Biochemist: How does the starting design, a 78-residue minibinder, sit on its target, a bacterial co-chaperone DjlA N-terminal domain-containing protein?

The target sequence is: MGLLGKFFGGAPAKKATDDVLLLHAMMLMSSVDGYMEGSEIATLEGFINTLPEFKDADFDKQLGEAKKLRAKFQTPQDAVKALSDISSEAVKKKAFILAADIAMSSGDVDEAEEELLEAMQRILGIDDALAQKAIEVLALKYAK

The starting binder is: MSASDPPARFLLRWLERARRRYEEARRDGTRADIERLRRSLFWALLFANAAGRAGDRQAARLYRLLLRVYRAVERLLA

Computed backbone of the complex, before any changes:
Amino acid sequence: MGLLGKFFGGAPAKKATDDVLLLHAMMLMSSVDGYMEGSEIATLEGFINTLPEFKDADFDKQLGEAKKLRAKFQTPQDAVKALSDISSEAVKKKAFILAADIAMSSGDVDEAEEELLEAMQRILGIDDALAQKAIEVLALKYAK
Amino acid sequence: MSASDPPARFLLRWLERARRRYEEARRDGTRADIERLRRSLFWALLFANAAGRAGDRQAARLYRLLLRVYRAVERLLA
């Protein structure tokens, strides 16, 4: 317990990196039940590989860390609170914009997705003006 | 029905849910419940306005219906 505490679950509150938290936000919006199939994971990997934060990242390691983080919570409403640990203001805005992008990509923003976006706005400190701009631009991106 | 439902369909579901939540909140909702409903309606109006300006005429019509519920919720908080 004493010596092993520094190796395992006795470790002090280790903060997830901003990169893992960004992935966490995207995964929450991709699957509100916390499970993603292999095709969904491959799609997420393709999307993330265009982002500078993940250029040199080991995606499998980052995905594993994000899955561990998600497993600590039973509900998406509890899991979304972990986003308060994001330290970079730029990453906070990026997390919100990418989550909104994912929610709108299906053409249907269900109740669980709307509640997550509202919670993300509050937790990430995204003002109403920025949220409005993001949704307006994304509506154009996905317009038929 | 596909996973790619038009924006107007999810806005209609949102409107129907908001009307139910309004009646429940008017009867026995806390101020916190009513404020949460107002925030949900703010988001619905945001999506409806954006979709309407992007060309979805049904979303533009749903905006006006959502706005009426939003105003009713604001009166509960006045």

Structural biologist: It has no reliably predicted position on the target. Every structure and binding effect we discuss is computed, not measured. Each variant is compared with the current lead, initially this design.

Biochemist: What does L46F do, in the binder's second helix?

Structural biologist: It is predicted to impair binding, so leucine stays. Neither version docks convincingly, which leaves no trustworthy contacts to explain the result.

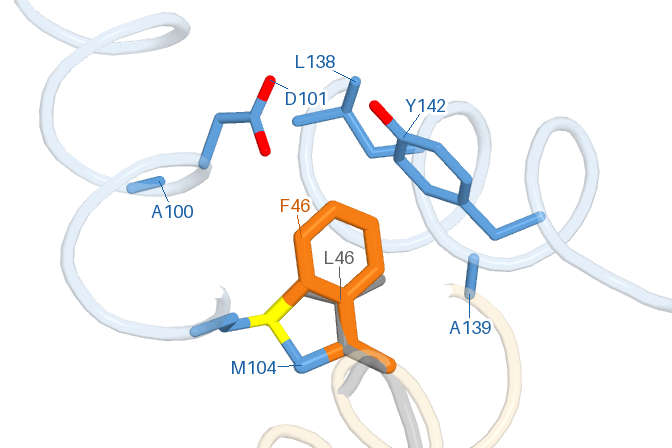
L46F near target M104, L138, A139 and Y142, with the old binder laid onto the new pose, the old side chain gray, the new one orange and target residues blue. These views use one predicted model apiece and draw its polar contacts as dashes; the description keeps to bonds found in a majority of the models.

Biochemist: And F42W, on the same helix?

Structural biologist: The modelled interaction gets much stronger, and this becomes the current lead. The binder now takes a defined position, with W42 against target D128. The larger indole ring may help seat the helix.

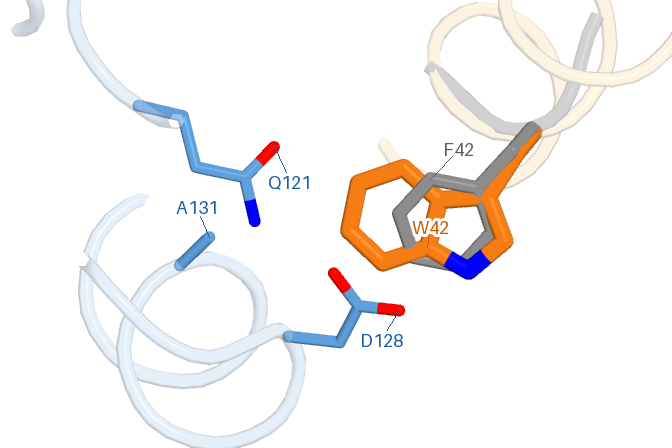
F42W with target Q121, D128 and A131.

Biochemist: What about F10Y, in the first helix?

Structural biologist: It is predicted to bind better and is kept. Phenylalanine lies against target loop residues D108 and V109, while tyrosine, with its added hydroxyl, also reaches G107. Elsewhere, binder R39 gains a salt bridge to target E118 and binder W43 leaves target I135, so the benefit may not be local.

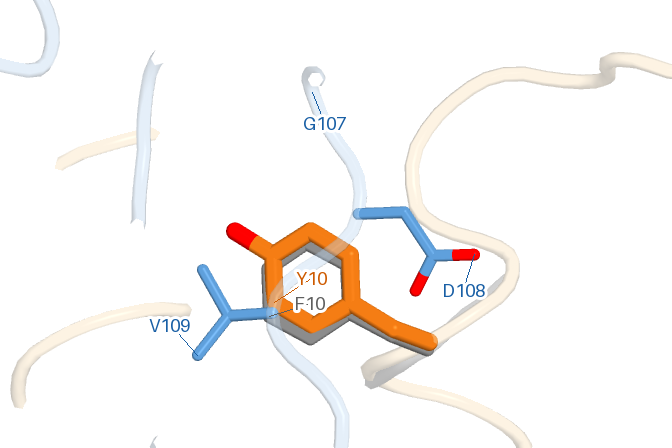
F10Y beside target G107, D108 and V109.

Biochemist: How does L46V fare?

Structural biologist: The modelled interface improves, and valine is carried forward. Both side chains touch target Q132 and I135. Binder W43 now meets target A131 and I135 while leaving L117, and binder R39 loses its bridge to E118. The smaller valine may give W43 room to settle.

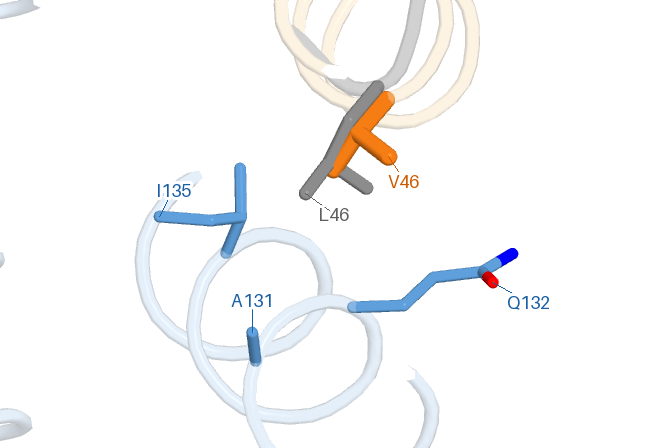
L46V with target A131, Q132 and I135.

Biochemist: Further along that helix, what does A51Y do?

Structural biologist: The swap is predicted to improve binding and joins the current lead. Alanine only grazes target A139, whereas tyrosine rests against M104, A139, Y142 and A143, probably covering nonpolar surface a methyl group cannot reach. Binder P6 also picks up target G107, while binder A54 eases off A139.

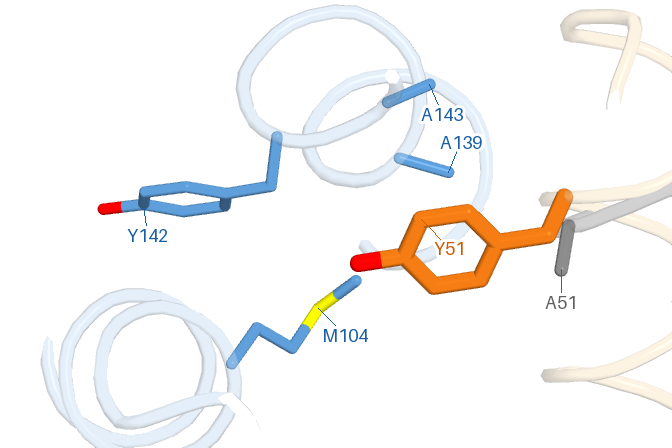
A51Y among target M104, A139, Y142 and A143.

Biochemist: And R61V, in the third helix?

Structural biologist: Predicted binding is about the same, so arginine stays. Neither residue keeps hold of the target, which may be why removing the charge matters little.

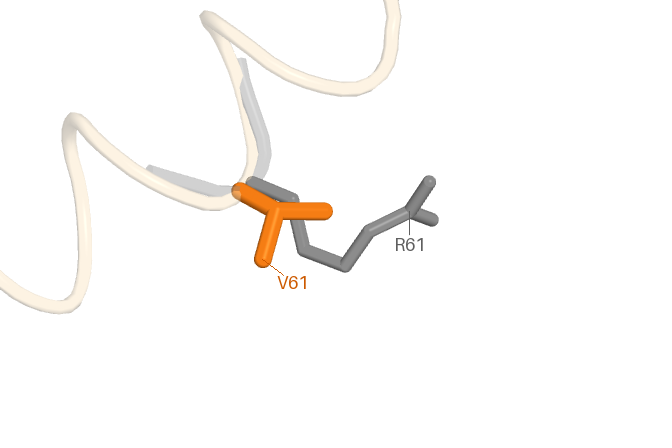
R61V, with no target residue close enough to draw.

Biochemist: What happens with W42H?

Structural biologist: The design is far less likely to bind, by the model, and tryptophan remains. Histidine only brushes target D128, which tryptophan lies firmly against. Binder R39 also trades its salt bridge with D128 for one with target E118. The large ring may support its neighbor's pairing as well as its own contact.

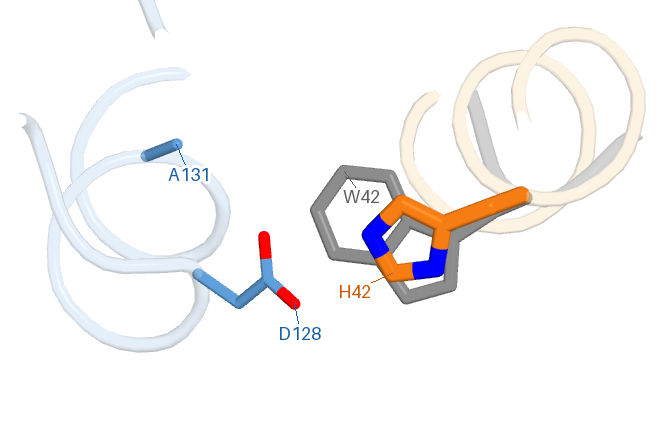
W42H beside target D128 and A131.

Biochemist: How about A54M, late in the second helix?

Structural biologist: The modelled interface deteriorates sharply, so alanine stays. Alanine skims target A139, L140 and A143, while methionine presses on A139 and L140. Some contacts appear elsewhere, but binder P6 and Y10 lose target G107, and binder R13 loses its salt bridge to target D108. The extra bulk may shift the binder away from that loop.

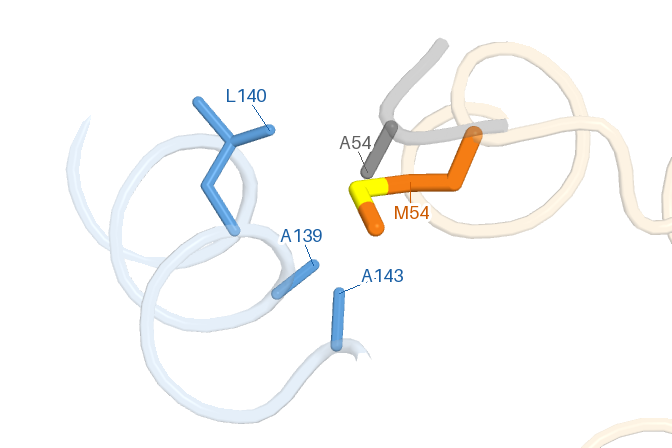
A54M with target A139, L140 and A143.

Biochemist: What does A25V do, in the first helix?

Structural biologist: It leaves predicted binding essentially unchanged and is not adopted. Neither side chain steadily touches the target. Binder F47 gains a contact with target V109, without evident benefit.

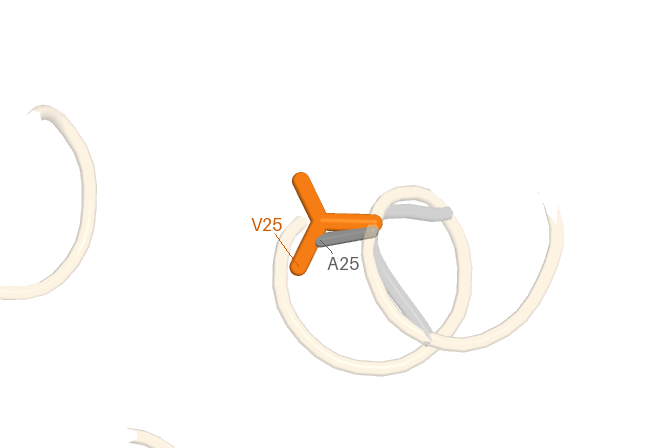
A25V, with no target residue near enough to show.

Biochemist: And W43H, in the second helix?

Structural biologist: The modelled interaction gets weaker, and the swap is dropped. Tryptophan spans target F96, E114, E118, Q121, A131 and I135. Histidine retains E118 and hydrogen-bonds to Q121, which apparently does not repay the lost nonpolar packing.

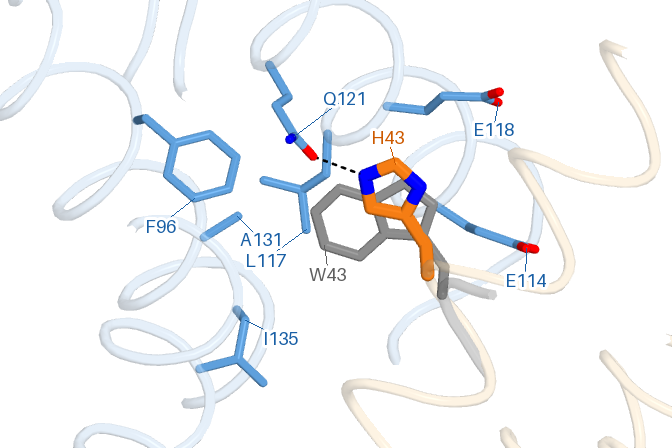
W43H among target F96, E114, L117, E118, Q121, A131 and I135.

Biochemist: What comes of R39Y and F47K together, on that same helix?

Structural biologist: The pair is predicted to impair binding severely, so neither is kept. In the current lead, binder R39 touches target E118, hydrogen-bonds to Q121 and pairs with D128, while binder F47 nestles against target M104, L117 and I135. The variant cannot be placed reliably. Losing the salt bridge or putting lysine in a greasy patch could each be costly, and this trial cannot separate them.

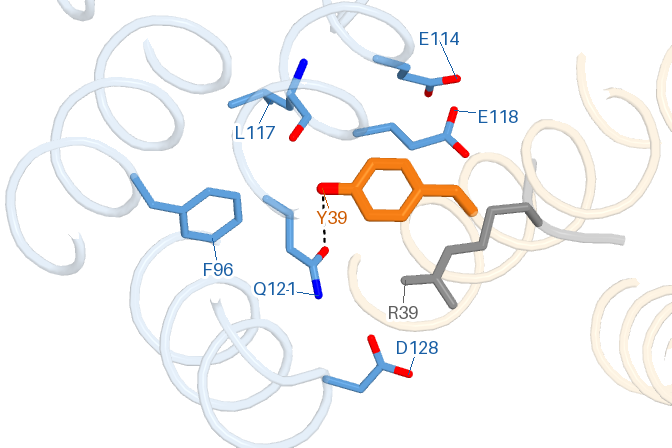
R39Y with target F96, E114, L117, E118, Q121 and D128.

Biochemist: And D5T, in the binder's opening loop, combined with Y10F?

Structural biologist: That design is more likely to bind, by the model, and becomes the current lead. Position 5 has no lasting target contact either way. Phenylalanine keeps target D108 and V109 but gives up G107. Binder R21 and R39 gain salt bridges to target E111 and E118, respectively, and binder W43 hydrogen-bonds to E118, while binder P6 and W14 release the target's loop. The new polar contacts may outweigh the losses. Neither swap can take the credit alone, especially since tyrosine is favored in the earlier background.

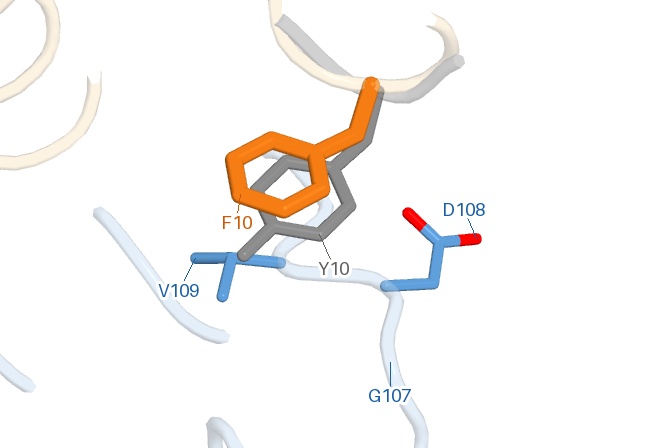
Y10F beside target G107, D108 and V109.

Biochemist: What does F47E do by itself?

Structural biologist: The variant is predicted to bind far worse and is set aside. Phenylalanine sits against target M104, V109, L117 and I135, but with glutamate no dependable arrangement remains. Burying a charge among those hydrophobic side chains is probably too expensive.

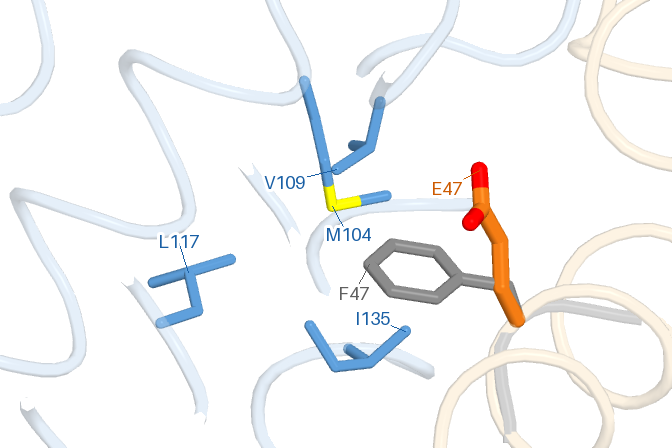
F47E among target M104, V109, L117 and I135.

Biochemist: And F47R with A54I?

Structural biologist: The modelled interaction gets much weaker, so the current lead stands. Binder F47 covers that hydrophobic patch and A54 fits against target A139 and L140, whereas the variant has no settled position. Earlier trials make both charge at 47 and bulk at 54 plausible causes.

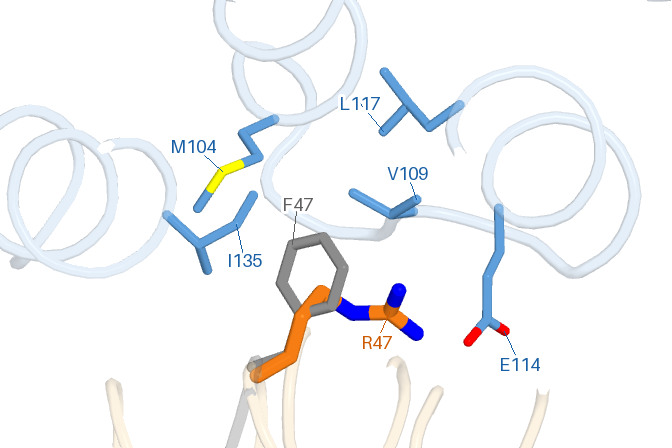
F47R with target M104, V109, E114, L117 and I135.

Biochemist: How does A50S fare, in the second helix?

Structural biologist: The modelled interface holds about level, and alanine is retained. Both residues touch target I135 and E136, and serine's hydroxyl adds a hydrogen bond to the E136 backbone. Binder R17 gains a salt bridge to target D110, but binder N49 loses its hydrogen bond to E136, so the changes may cancel.

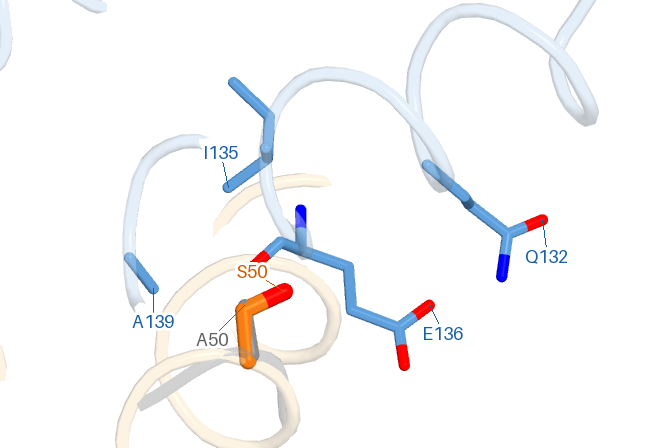
A50S with target Q132, I135, E136 and A139.

Biochemist: What about W42N?

Structural biologist: It is predicted to bind worse and is not kept. Tryptophan now leans on target D128 and Q132, while the short, polar asparagine holds neither. Binder R39 loses its links to target Q121 and D128, and binder W43 its hydrogen bond to target E118.

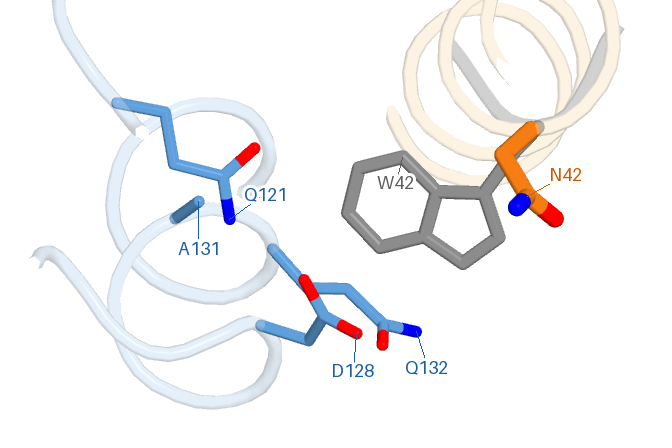
W42N near target Q121, D128, A131 and Q132.

Biochemist: And W42I?

Structural biologist: The modelled interface deteriorates, so tryptophan stays. Isoleucine also loses hold of target D128 and Q132, and the same neighboring polar links disappear. Hydrophobicity alone seems insufficient here, and the indole's size and shape probably matter.

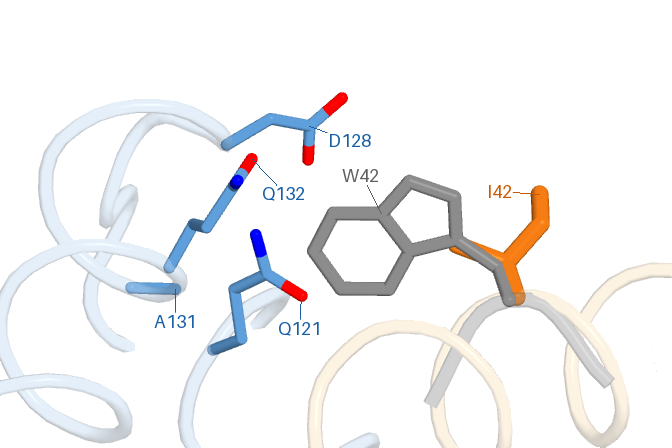
W42I near target Q121, D128, A131 and Q132.

Biochemist: Back in the first helix, what does F10A do?

Structural biologist: The design is less likely to bind, by the model, and phenylalanine remains. Alanine keeps target D108 but loses V109. Binder Y51 also leaves target A143, although binder P6 regains target G107. A ring at position 10 seems useful for reaching the loop's nonpolar valine.

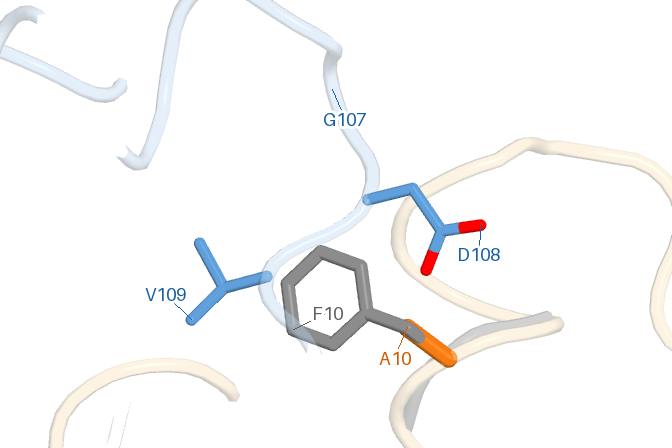
F10A beside target G107, D108 and V109.

Biochemist: And A3P, in the opening loop, with R53L, in the second helix?

Structural biologist: Predicted binding hardly moves, and neither is adopted. Position 3 has no steady target contact in either form. Binder R53 forms a salt bridge with target E136, which leucine merely grazes. Binder R39 and W43 also lose their polar links to target E118, while W43 gains target A131. Those links may be dispensable, though one swap could mask the other.

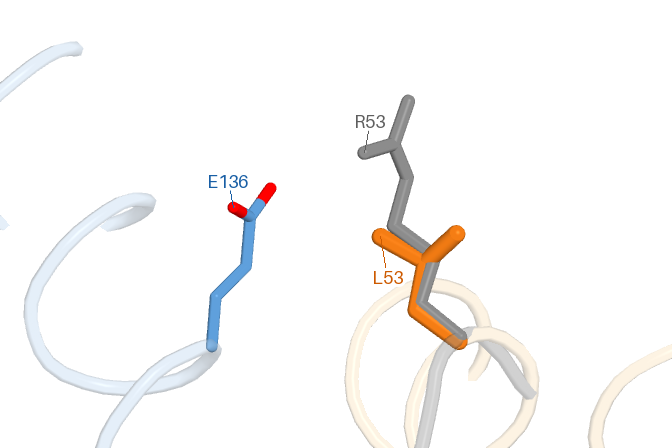
R53L beside target E136.

Biochemist: Which design ranks highest overall?

Structural biologist: The one carrying D5T, F42W, L46V and A51Y, with position 10 back at phenylalanine. It is predicted to bind far better than the start, with a confidently modelled interface.

Its sequence is: MSASTPPARFLLRWLERARRRYEEARRDGTRADIERLRRSLWWALVFANAYGRAGDRQAARLYRLLLRVYRAVERLLA

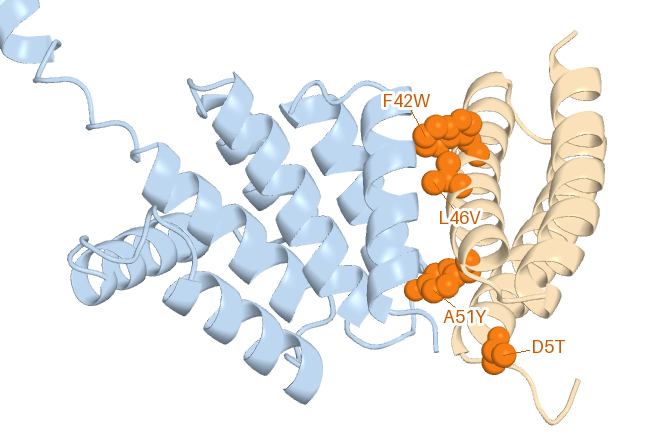
The whole final complex, with the target pale blue, the binder pale orange and side chains that differ from the start as orange spheres.

Biochemist: So what does this target want from a binder?

Structural biologist: The predictions favor an interface carried by aromatic side chains on the binder's second helix. F47 covers target M104, V109, L117 and I135. W43 reaches target F96, L117 and I135, W42 lies on target D128 and Q132, and Y51 meets target M104, A139 and A143. Between the rings, smaller residues are favored: valine at 46, alanine or serine at 50, and alanine at 54.

On the first helix, an aromatic residue at 10 suits the target's D108 and V109 loop. Binder R13, R17, R21 and R39 pair with acidic target residues, though no trial isolates their value. Binder positions 25 and 61 lie off the interface and tolerate valine.

The predictions argue against charge at 47, bulk at 54, smaller replacements for the tryptophans at 42 and 43, and removing the ring at 10. They also favor judging a swap by the whole interface, because a contact gained in one place can come with losses in another.